# Mutating a minibinder against a DUF7793 domain-containing protein

The target is a DUF7793 domain-containing protein from a Flavobacteriales bacterium.

Target sequence: MAPGETIEVRLAVLQLRADGIVEIRFKPGLTTDVAGVQEVVTARRRICGSGPRRVMVVLAPDVDFELGTTTTDTAPMVADRTVAEATVATTALNEKLARMYYDYIRHPFPTSVHTSEAEAVAWLLQQT

Starting binder sequence: MKKRSQMSPEERREFEETEARPVTEAFRILLGLKREIKETGSEEFERAVLALADEFSGIIRAMAAV

Folding the sequences together gives this model.
Amino acid sequence: MAPGETIEVRLAVLQLRADGIVEIRFKPGLTTDVAGVQEVVTARRRICGSGPRRVMVVLAPDVDFELGTTTTDTAPMVADRTVAEATVATTALNEKLARMYYDYIRHPFPTSVHTSEAEAVAWLLQQT
Amino acid sequence: MKKRSQMSPEERREFEETEARPVTEAFRILLGLKREIKETGSEEFERAVLALADEFSGIIRAMAAV
């Protein structure tokens, strides 16, 4: 709600940016599991507050996933809080994995994959 | 095999979960290879894995088109 507000959970740090984007920055060296994703989703709903937000998900370069998370659809739990979602993937394989995920899990809001945070922010700010 | 429109809700659910298995296996394979890239540091191996990921992406998109 207030710019600069953060929520830290096991897998990630969430921050409401000054530009109104909710940033979800995943921590390095961890394996993303279903329980951890659910914790992130809960925190995401809290930091978005009553209004839908543009959301930027930043993957750690070494991100790993428990298999159940690659096919888990969390979009219904956040759709009423999301204008659009961008994923930042700074390795070529992470980029392909993120695109595969979005191709498989259809989202009811615009999604995009970017190789830099600047590109993701620019794209998100164009979404209405 | 029945058409999806002729299936019971339980049969439809099972069919969709079974049809999703190739996607799950694609992720499982690529995630295992990702760990191997990290351990070896091999650029040649990484290029091969990226090519495989492109093939899996094509399969997933073809499934979504149906």

Every structure and every effect on binding described here comes from computational prediction, and none has been measured.

## 1. A20S

The first candidate puts serine in place of the binder's A20, a helix 1 residue that only grazes target Y104. The mutation is expected to make little difference, so the starting design remains the running best. S20 has no lasting contact with the target, which suggests that its hydroxyl finds no partner there.

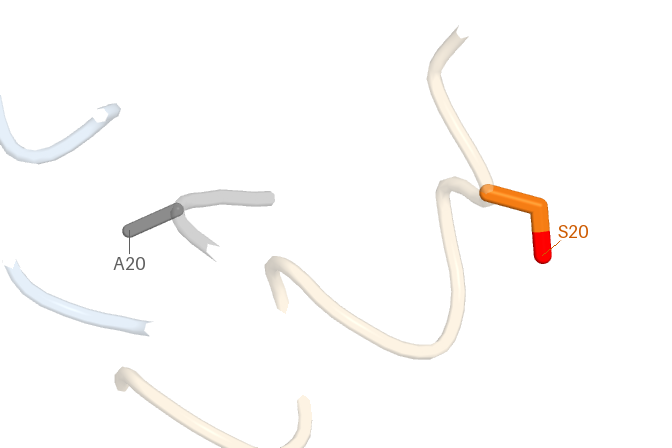
A20S, with the old binder overlaid on the new pose, the old side chain gray and the new one orange; target residues, otherwise blue, are too distant to appear. In every panel, a dashed line is a polar contact in that particular model; only those that persist from model to model count as bonds in the text.

## 2. K34Y, R35H, V49Y and L50Y

On binder helix 1, K34 hydrogen-bonds to the target backbone at P61 and V63 and lies against target L93 and L97, while R35 forms a salt bridge with target D64. On helix 2, V49 touches target L93, and L50 touches target A92, L93 and K96.

These mutations are expected to hurt badly and are dropped. The binder can no longer be placed reliably. Losing lysine's ammonium group, a good donor to backbone carbonyls, could be responsible, as could a lost salt bridge or crowding by the tyrosines.

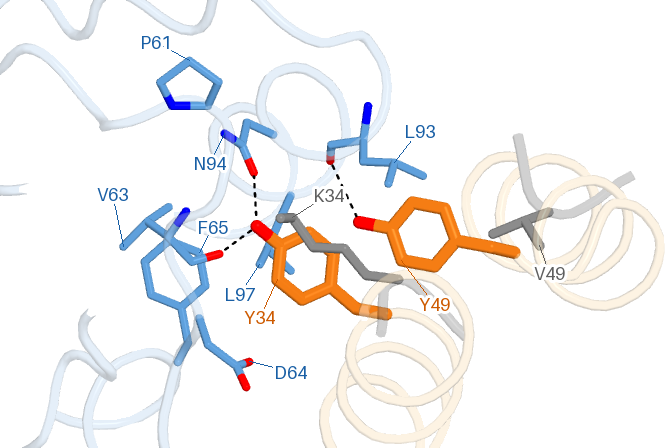
K34Y and V49Y, with target P61, V63, D64, F65, L93, N94 and L97.

## 3. T18E, V23A, E39R and A53V

Binder V23 rests on target Y104, and binder A53, in helix 2, on target K96. T18 and E39, in helix 1, have no regular target partner.

The combination is expected to hurt, leaving the running best unchanged. A23 and V53 keep the same partners. Elsewhere, the binder gains a hydrogen bond to target T71 and a salt bridge to target D62, but its F27, D54 and I60 stop packing against target L97, K96 and D103, respectively. The polar gains may not repay the looser fit.

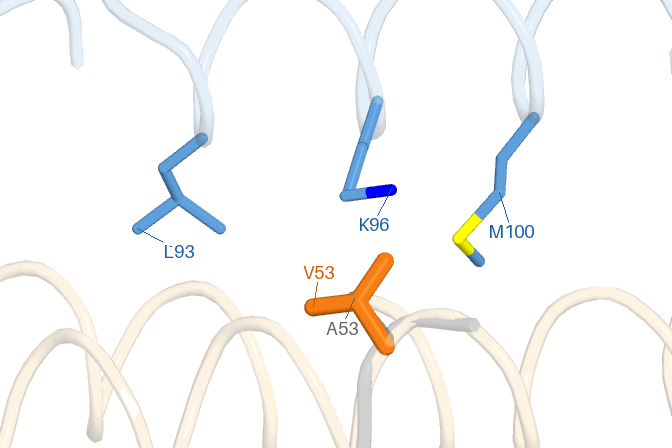
A53V beside target L93, K96 and M100.

## 4. V23L, L30V, K34M and R35K

Along binder helix 1, V23 meets target Y104, L30 covers target L97 and M100, K34 bonds to the target backbone, and R35 pairs with target D64.

The set is expected to hurt severely and is discarded. No dependable binding geometry emerges. Methionine approximates lysine's shape but cannot donate its hydrogen bonds, and valine has less reach than leucine. Either could matter, though the mutations cannot be judged separately.

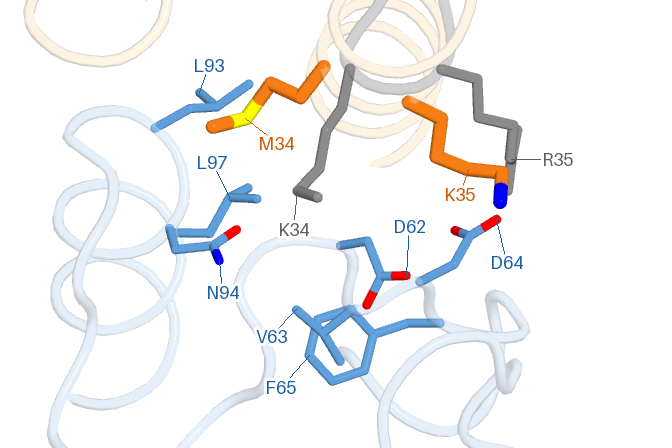
K34M and R35K overlaid on the earlier design's pose, with target residues including D62, V63, D64 and N94.

## 5. F45L

F45, in binder helix 2, makes no sustained contact with the target. Leucine here is expected to help, and this candidate becomes the running best. L45 stays off the target too, so its contacts do not explain the gain. A smaller hydrophobic side chain might change how the binder's helices settle together.

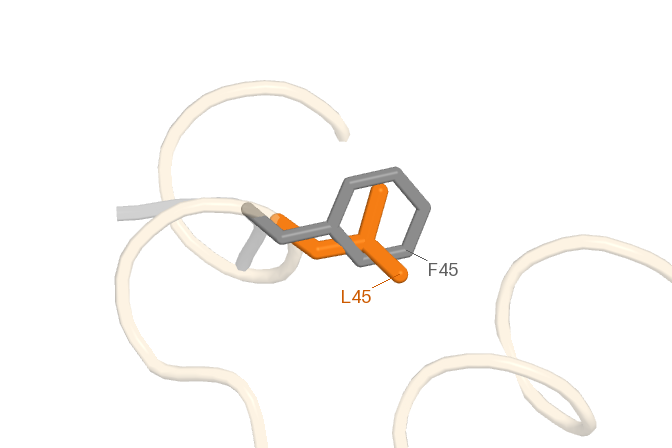
F45L, with no target residue near enough to draw.

## 6. A20L, K34A, K38L and I60L

Binder A20 and K38 brush target Y104 and D62, respectively, and binder I60 sits against target M100, D103 and Y104. In the running best, K34 hydrogen-bonds to target N94 as well as to the backbone.

Together the mutations are expected to hurt greatly, and none is kept. The binder's position becomes uncertain. Alanine removes both the hydrogen bonds and the long packing surface of K34. Suspicion of this position grows, although it has always changed alongside others.

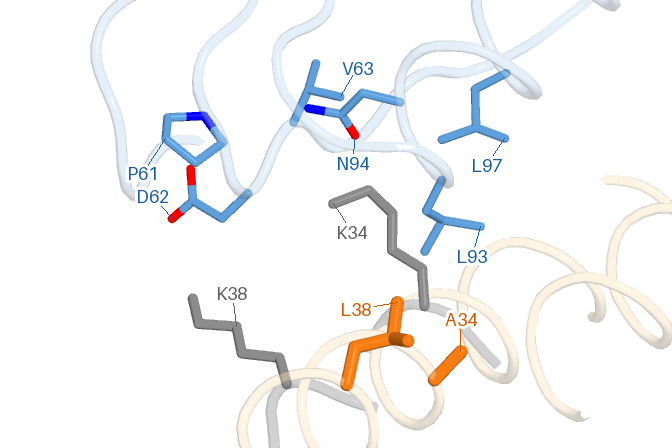
K34A and K38L, with target P61, D62, V63, L93, N94 and L97.

## 7. F27L, R28D, L50I and D54M

Binder F27 nestles among target T70, L97, M100 and Y101, and its neighbor R28 touches target L67. On helix 2, L50 meets target A92, L93 and K96, while D54 forms a salt bridge with that lysine.

This candidate is expected to hurt binding sharply and is set aside. With no trustworthy complex to inspect, plausible causes include losing the broad aromatic ring and losing the charge that complements target K96.

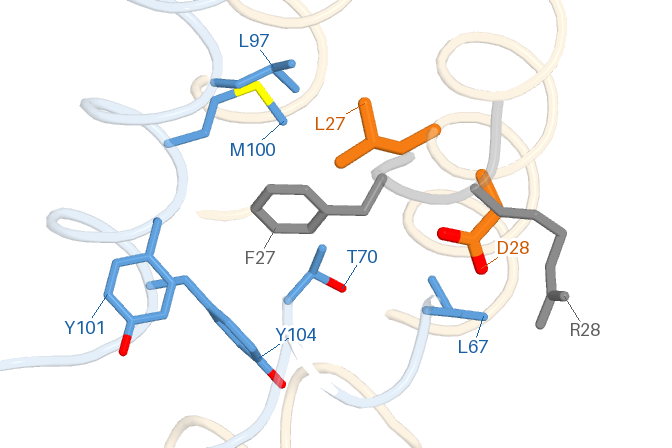
F27L and R28D superimposed on the earlier design's pose, with target L67, T70, L97, M100, Y101 and Y104.

## 8. Q6E, V23A, L31F and G58A

In binder helix 1, V23 contacts target Y104 and L31 contacts target F65. Neither Q6, in a loop, nor G58, in helix 2, consistently reaches the target.

The mutations are expected to help, and all join F45L in the running best. A23 still meets target Y104, F31 spreads over target D64, F65, T70 and L97, and binder T24 picks up target T71. The wider packing may contribute, but so may G58A, since alanine generally supports a helix better than glycine.

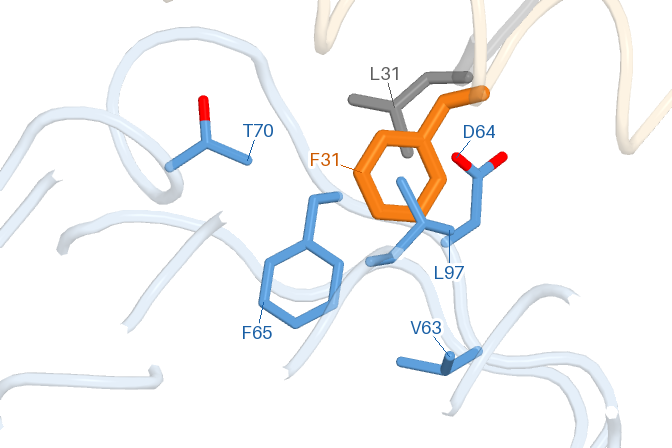
L31F among target V63, D64, F65, T70 and L97.

## 9. A20L, A23M, T24L and F27Y

Binder A20 and A23 both lie against target Y104, and binder T24 touches target L67 and T71. The binder's F27 ring contacts target T70, L97, M100, Y101 and Y104.

Enlarging them all is expected to hurt considerably, so the running best stands. No convincing docked arrangement results. The extra bulk may overfill this face of helix 1, or the tyrosine hydroxyl may be buried without a partner.

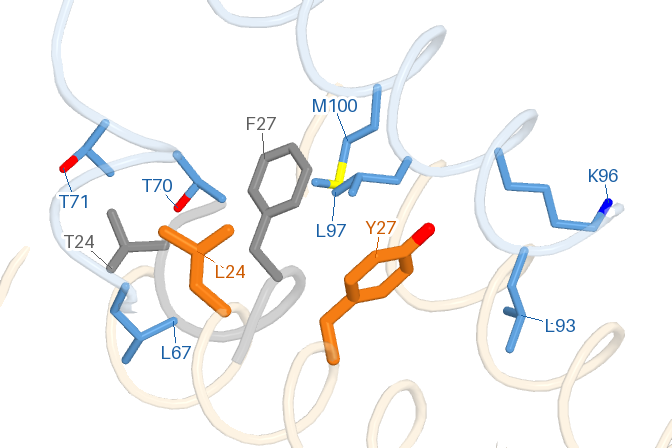
F27Y and T24L, with target residues including L67, T70, T71, L97 and M100.

## 10. A26D, R28Q, I37A and A53S

Binder A26 has no stable target contact, R28 leans on target L67, I37 skims target L93, and A53 abuts target K96.

These changes are expected to hurt heavily and are not retained. Where the binder sits is unclear. Polar groups at positions 26 and 53 might be costly to bury, and trimming I37 might weaken the binder's own packing.

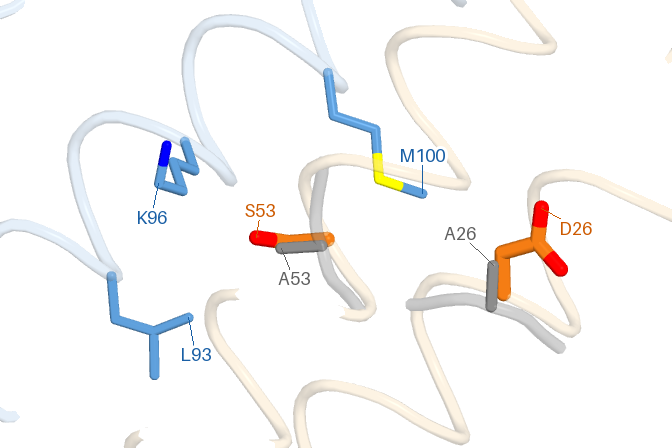
A53S and A26D, with target L93, K96 and M100.

## 11. E39R

This mutation reverses the charge of binder E39, which does not steadily engage the target. It is expected neither to help nor to hurt, and is not adopted here. R39 also lacks a target partner. Elsewhere, binder R4 gains contact with target Y104 while binder F27 loses it, and binder T24 leaves target T71. Contacts can evidently shift without changing the predicted outcome.

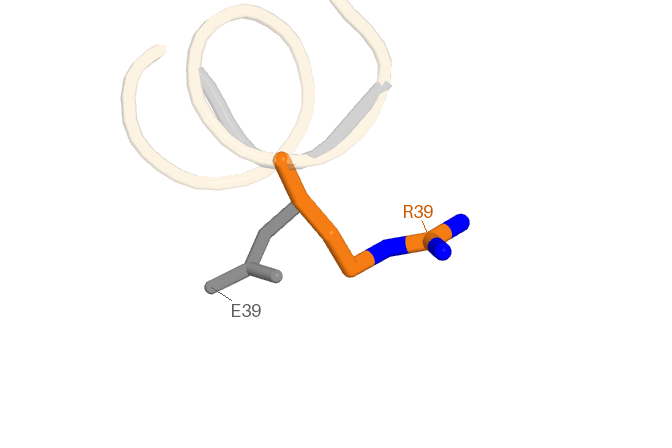
E39R, with no target residue within drawing distance.

## 12. A53S

Binder A53, whose methyl group rests against target K96, now changes alone. Serine is expected to hurt, so alanine stays. S53 still touches the same lysine, so no lost contact accounts for the result. A hydroxyl may be poorly satisfied in this spot, and serine also favors a helix less than alanine does.

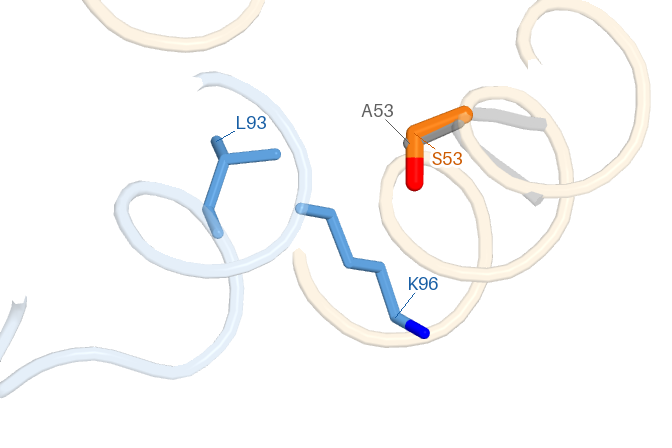
A53S next to target L93 and K96.

## 13. P22V, I29T, E39R and F56Y

F56, in binder helix 2, lies against target M100. P22, I29 and E39, all in helix 1, lack persistent target contacts.

This combination is expected to help greatly and becomes the running best. Y56 keeps target M100, while the other mutated residues remain off the interface. Binder E19 now reaches target Y104, as binder F27 leaves it and binder T24 leaves target T71.

These small shifts hardly explain so large a gain. Replacing proline restores a backbone hydrogen-bond donor and may regularize helix 1, but only E39R has been tested alone, and it was neutral.

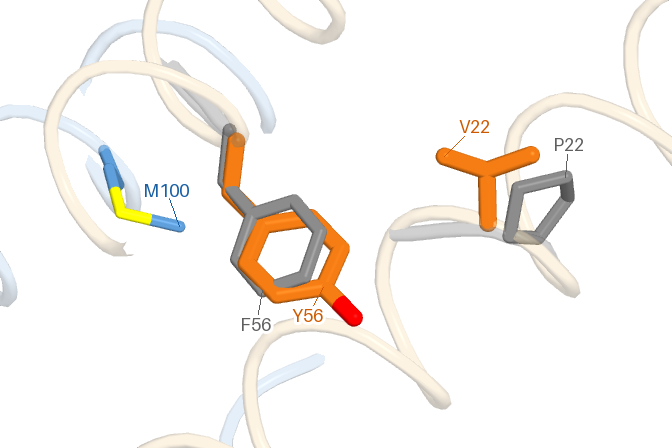
F56Y and P22V, with target M100.

## 14. F31Y

Binder F31 currently touches target D64, F65 and L97. Adding a hydroxyl is expected to leave binding much the same, and phenylalanine is kept. Y31 holds those contacts and adds target T70, while binder K34 loses its packing against target L97. The site appears to tolerate either ring.

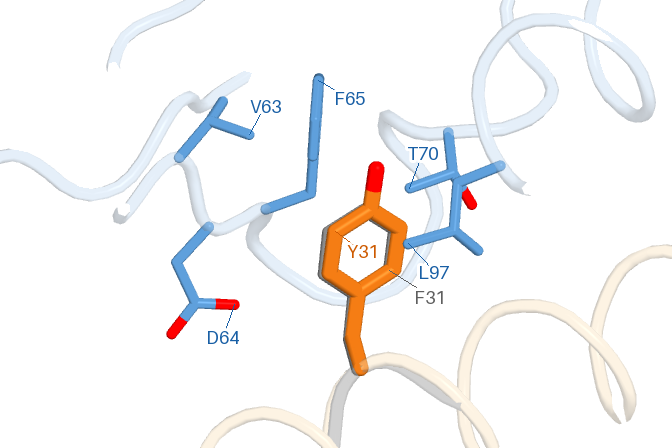
F31Y among target V63, D64, F65, T70 and L97.

## 15. E19K, A26L, A53V and I60Y

On binder helix 1, E19 rests on target Y104 and A26 just reaches target M100. On helix 2, A53 meets target K96, and I60 meets target D103 and Y104.

The group is expected to hurt substantially and is rejected. K19 only grazes its partner, L26 has none, V53 keeps target K96, and Y60 adds target M100. Meanwhile, binder F27 loses target L97 and binder Y56 loses target M100. Larger side chains may be wedging the surfaces apart. Candidate 3 also carries A53V and loses the same F27 contact, which is suggestive without isolating the cause.

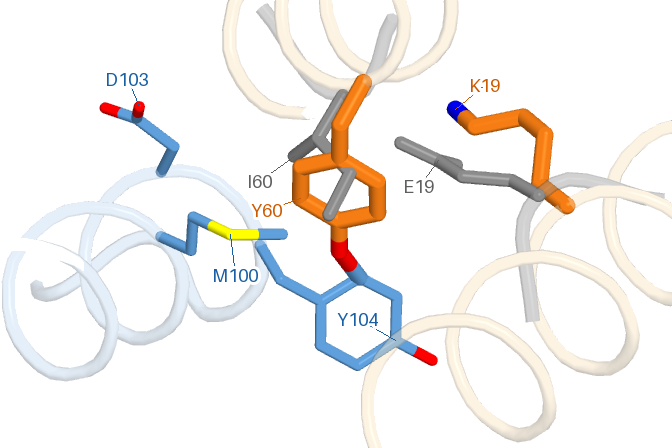
I60Y and E19K, with target M100, D103 and Y104.

## 16. F31L

This candidate returns binder F31, in contact with target D64, F65 and L97, to its original leucine. No appreciable change in binding is expected, and the running best keeps F31. L31 touches target F65 and L67. Nearby, binder R35 gains a hydrogen bond to the backbone of target F65, but binder K34 loses its bond to target P61 and binder K38 its salt bridge to target D62. The ring seems dispensable in this background, a caution against crediting it for candidate 8.

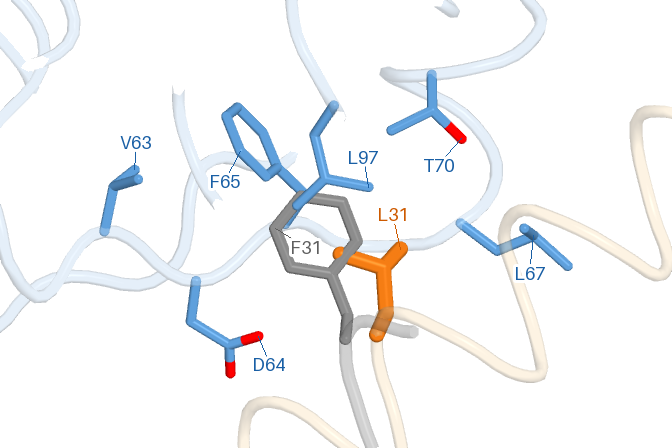
F31L, with target V63, D64, F65, L67, T70 and L97.

## 17. R61L

R61, late in binder helix 2, lies against target D103 and forms a salt bridge with it. Leucine is expected to be roughly neutral, so arginine remains. L61 preserves the packing without the charge pair. That salt bridge may be worth little, as is common when water competes for both charges.

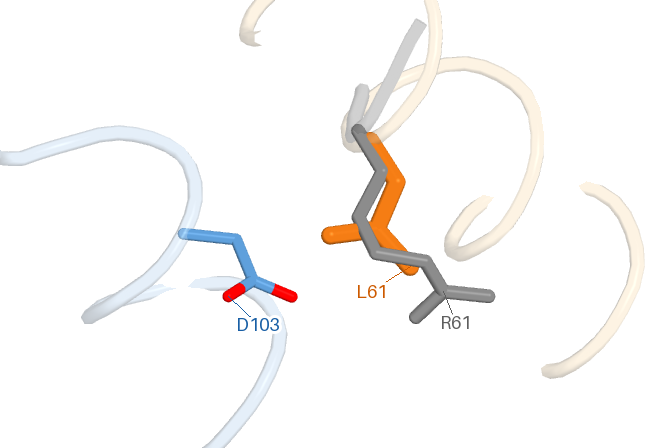
R61L beside target D103.

## What the predictions favor

Candidate 13 is the overall best, with predicted binding far better than the starting design's. It carries Q6E, P22V, V23A, I29T, L31F, E39R, F45L, F56Y and G58A.

Final binder sequence: MKKRSEMSPEERREFEETEARVATEAFRTLFGLKREIKRTGSEELERAVLALADEYSAIIRAMAAV

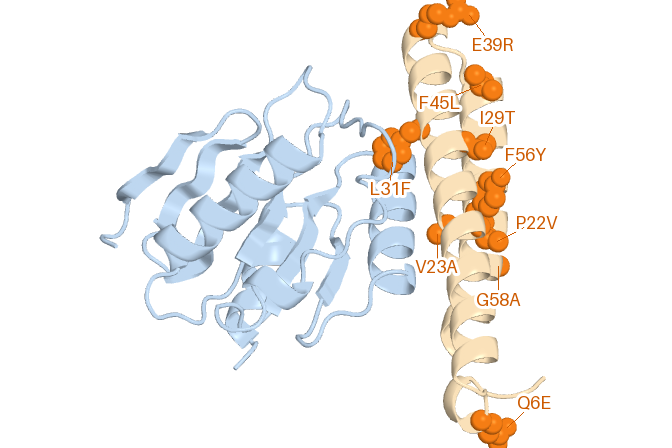
The final complex, with the target pale blue, the binder pale orange, and side chains that differ from the start as orange spheres.

The predictions favor two helices presenting a hydrophobic face to target L93, L97, M100 and Y104. The binder supplies aromatic F27 and Y56 and aliphatic L30, V49, L50 and I60. Its position 31 covers target F65 about equally well with leucine, phenylalanine or tyrosine. At position 53, alanine is preferred to serine, and valine appears only in unfavorable combinations.

Beside this patch, binder K34 donates hydrogen bonds to target N94 and the backbone of target P61 and V63. Every candidate replacing it is expected to hurt badly, though none changes it alone. Binder R35 and K38 offer positive charges to target D64 and D62, and binder D54 complements target K96. The charge on binder R61 appears optional.

The predictions argue against removing K34 or F27, enlarging several interface residues at once, or making position 53 polar. They also favor attention to residues away from the target, since every improving candidate changes at least one, possibly helping the helices present the contacts they already have.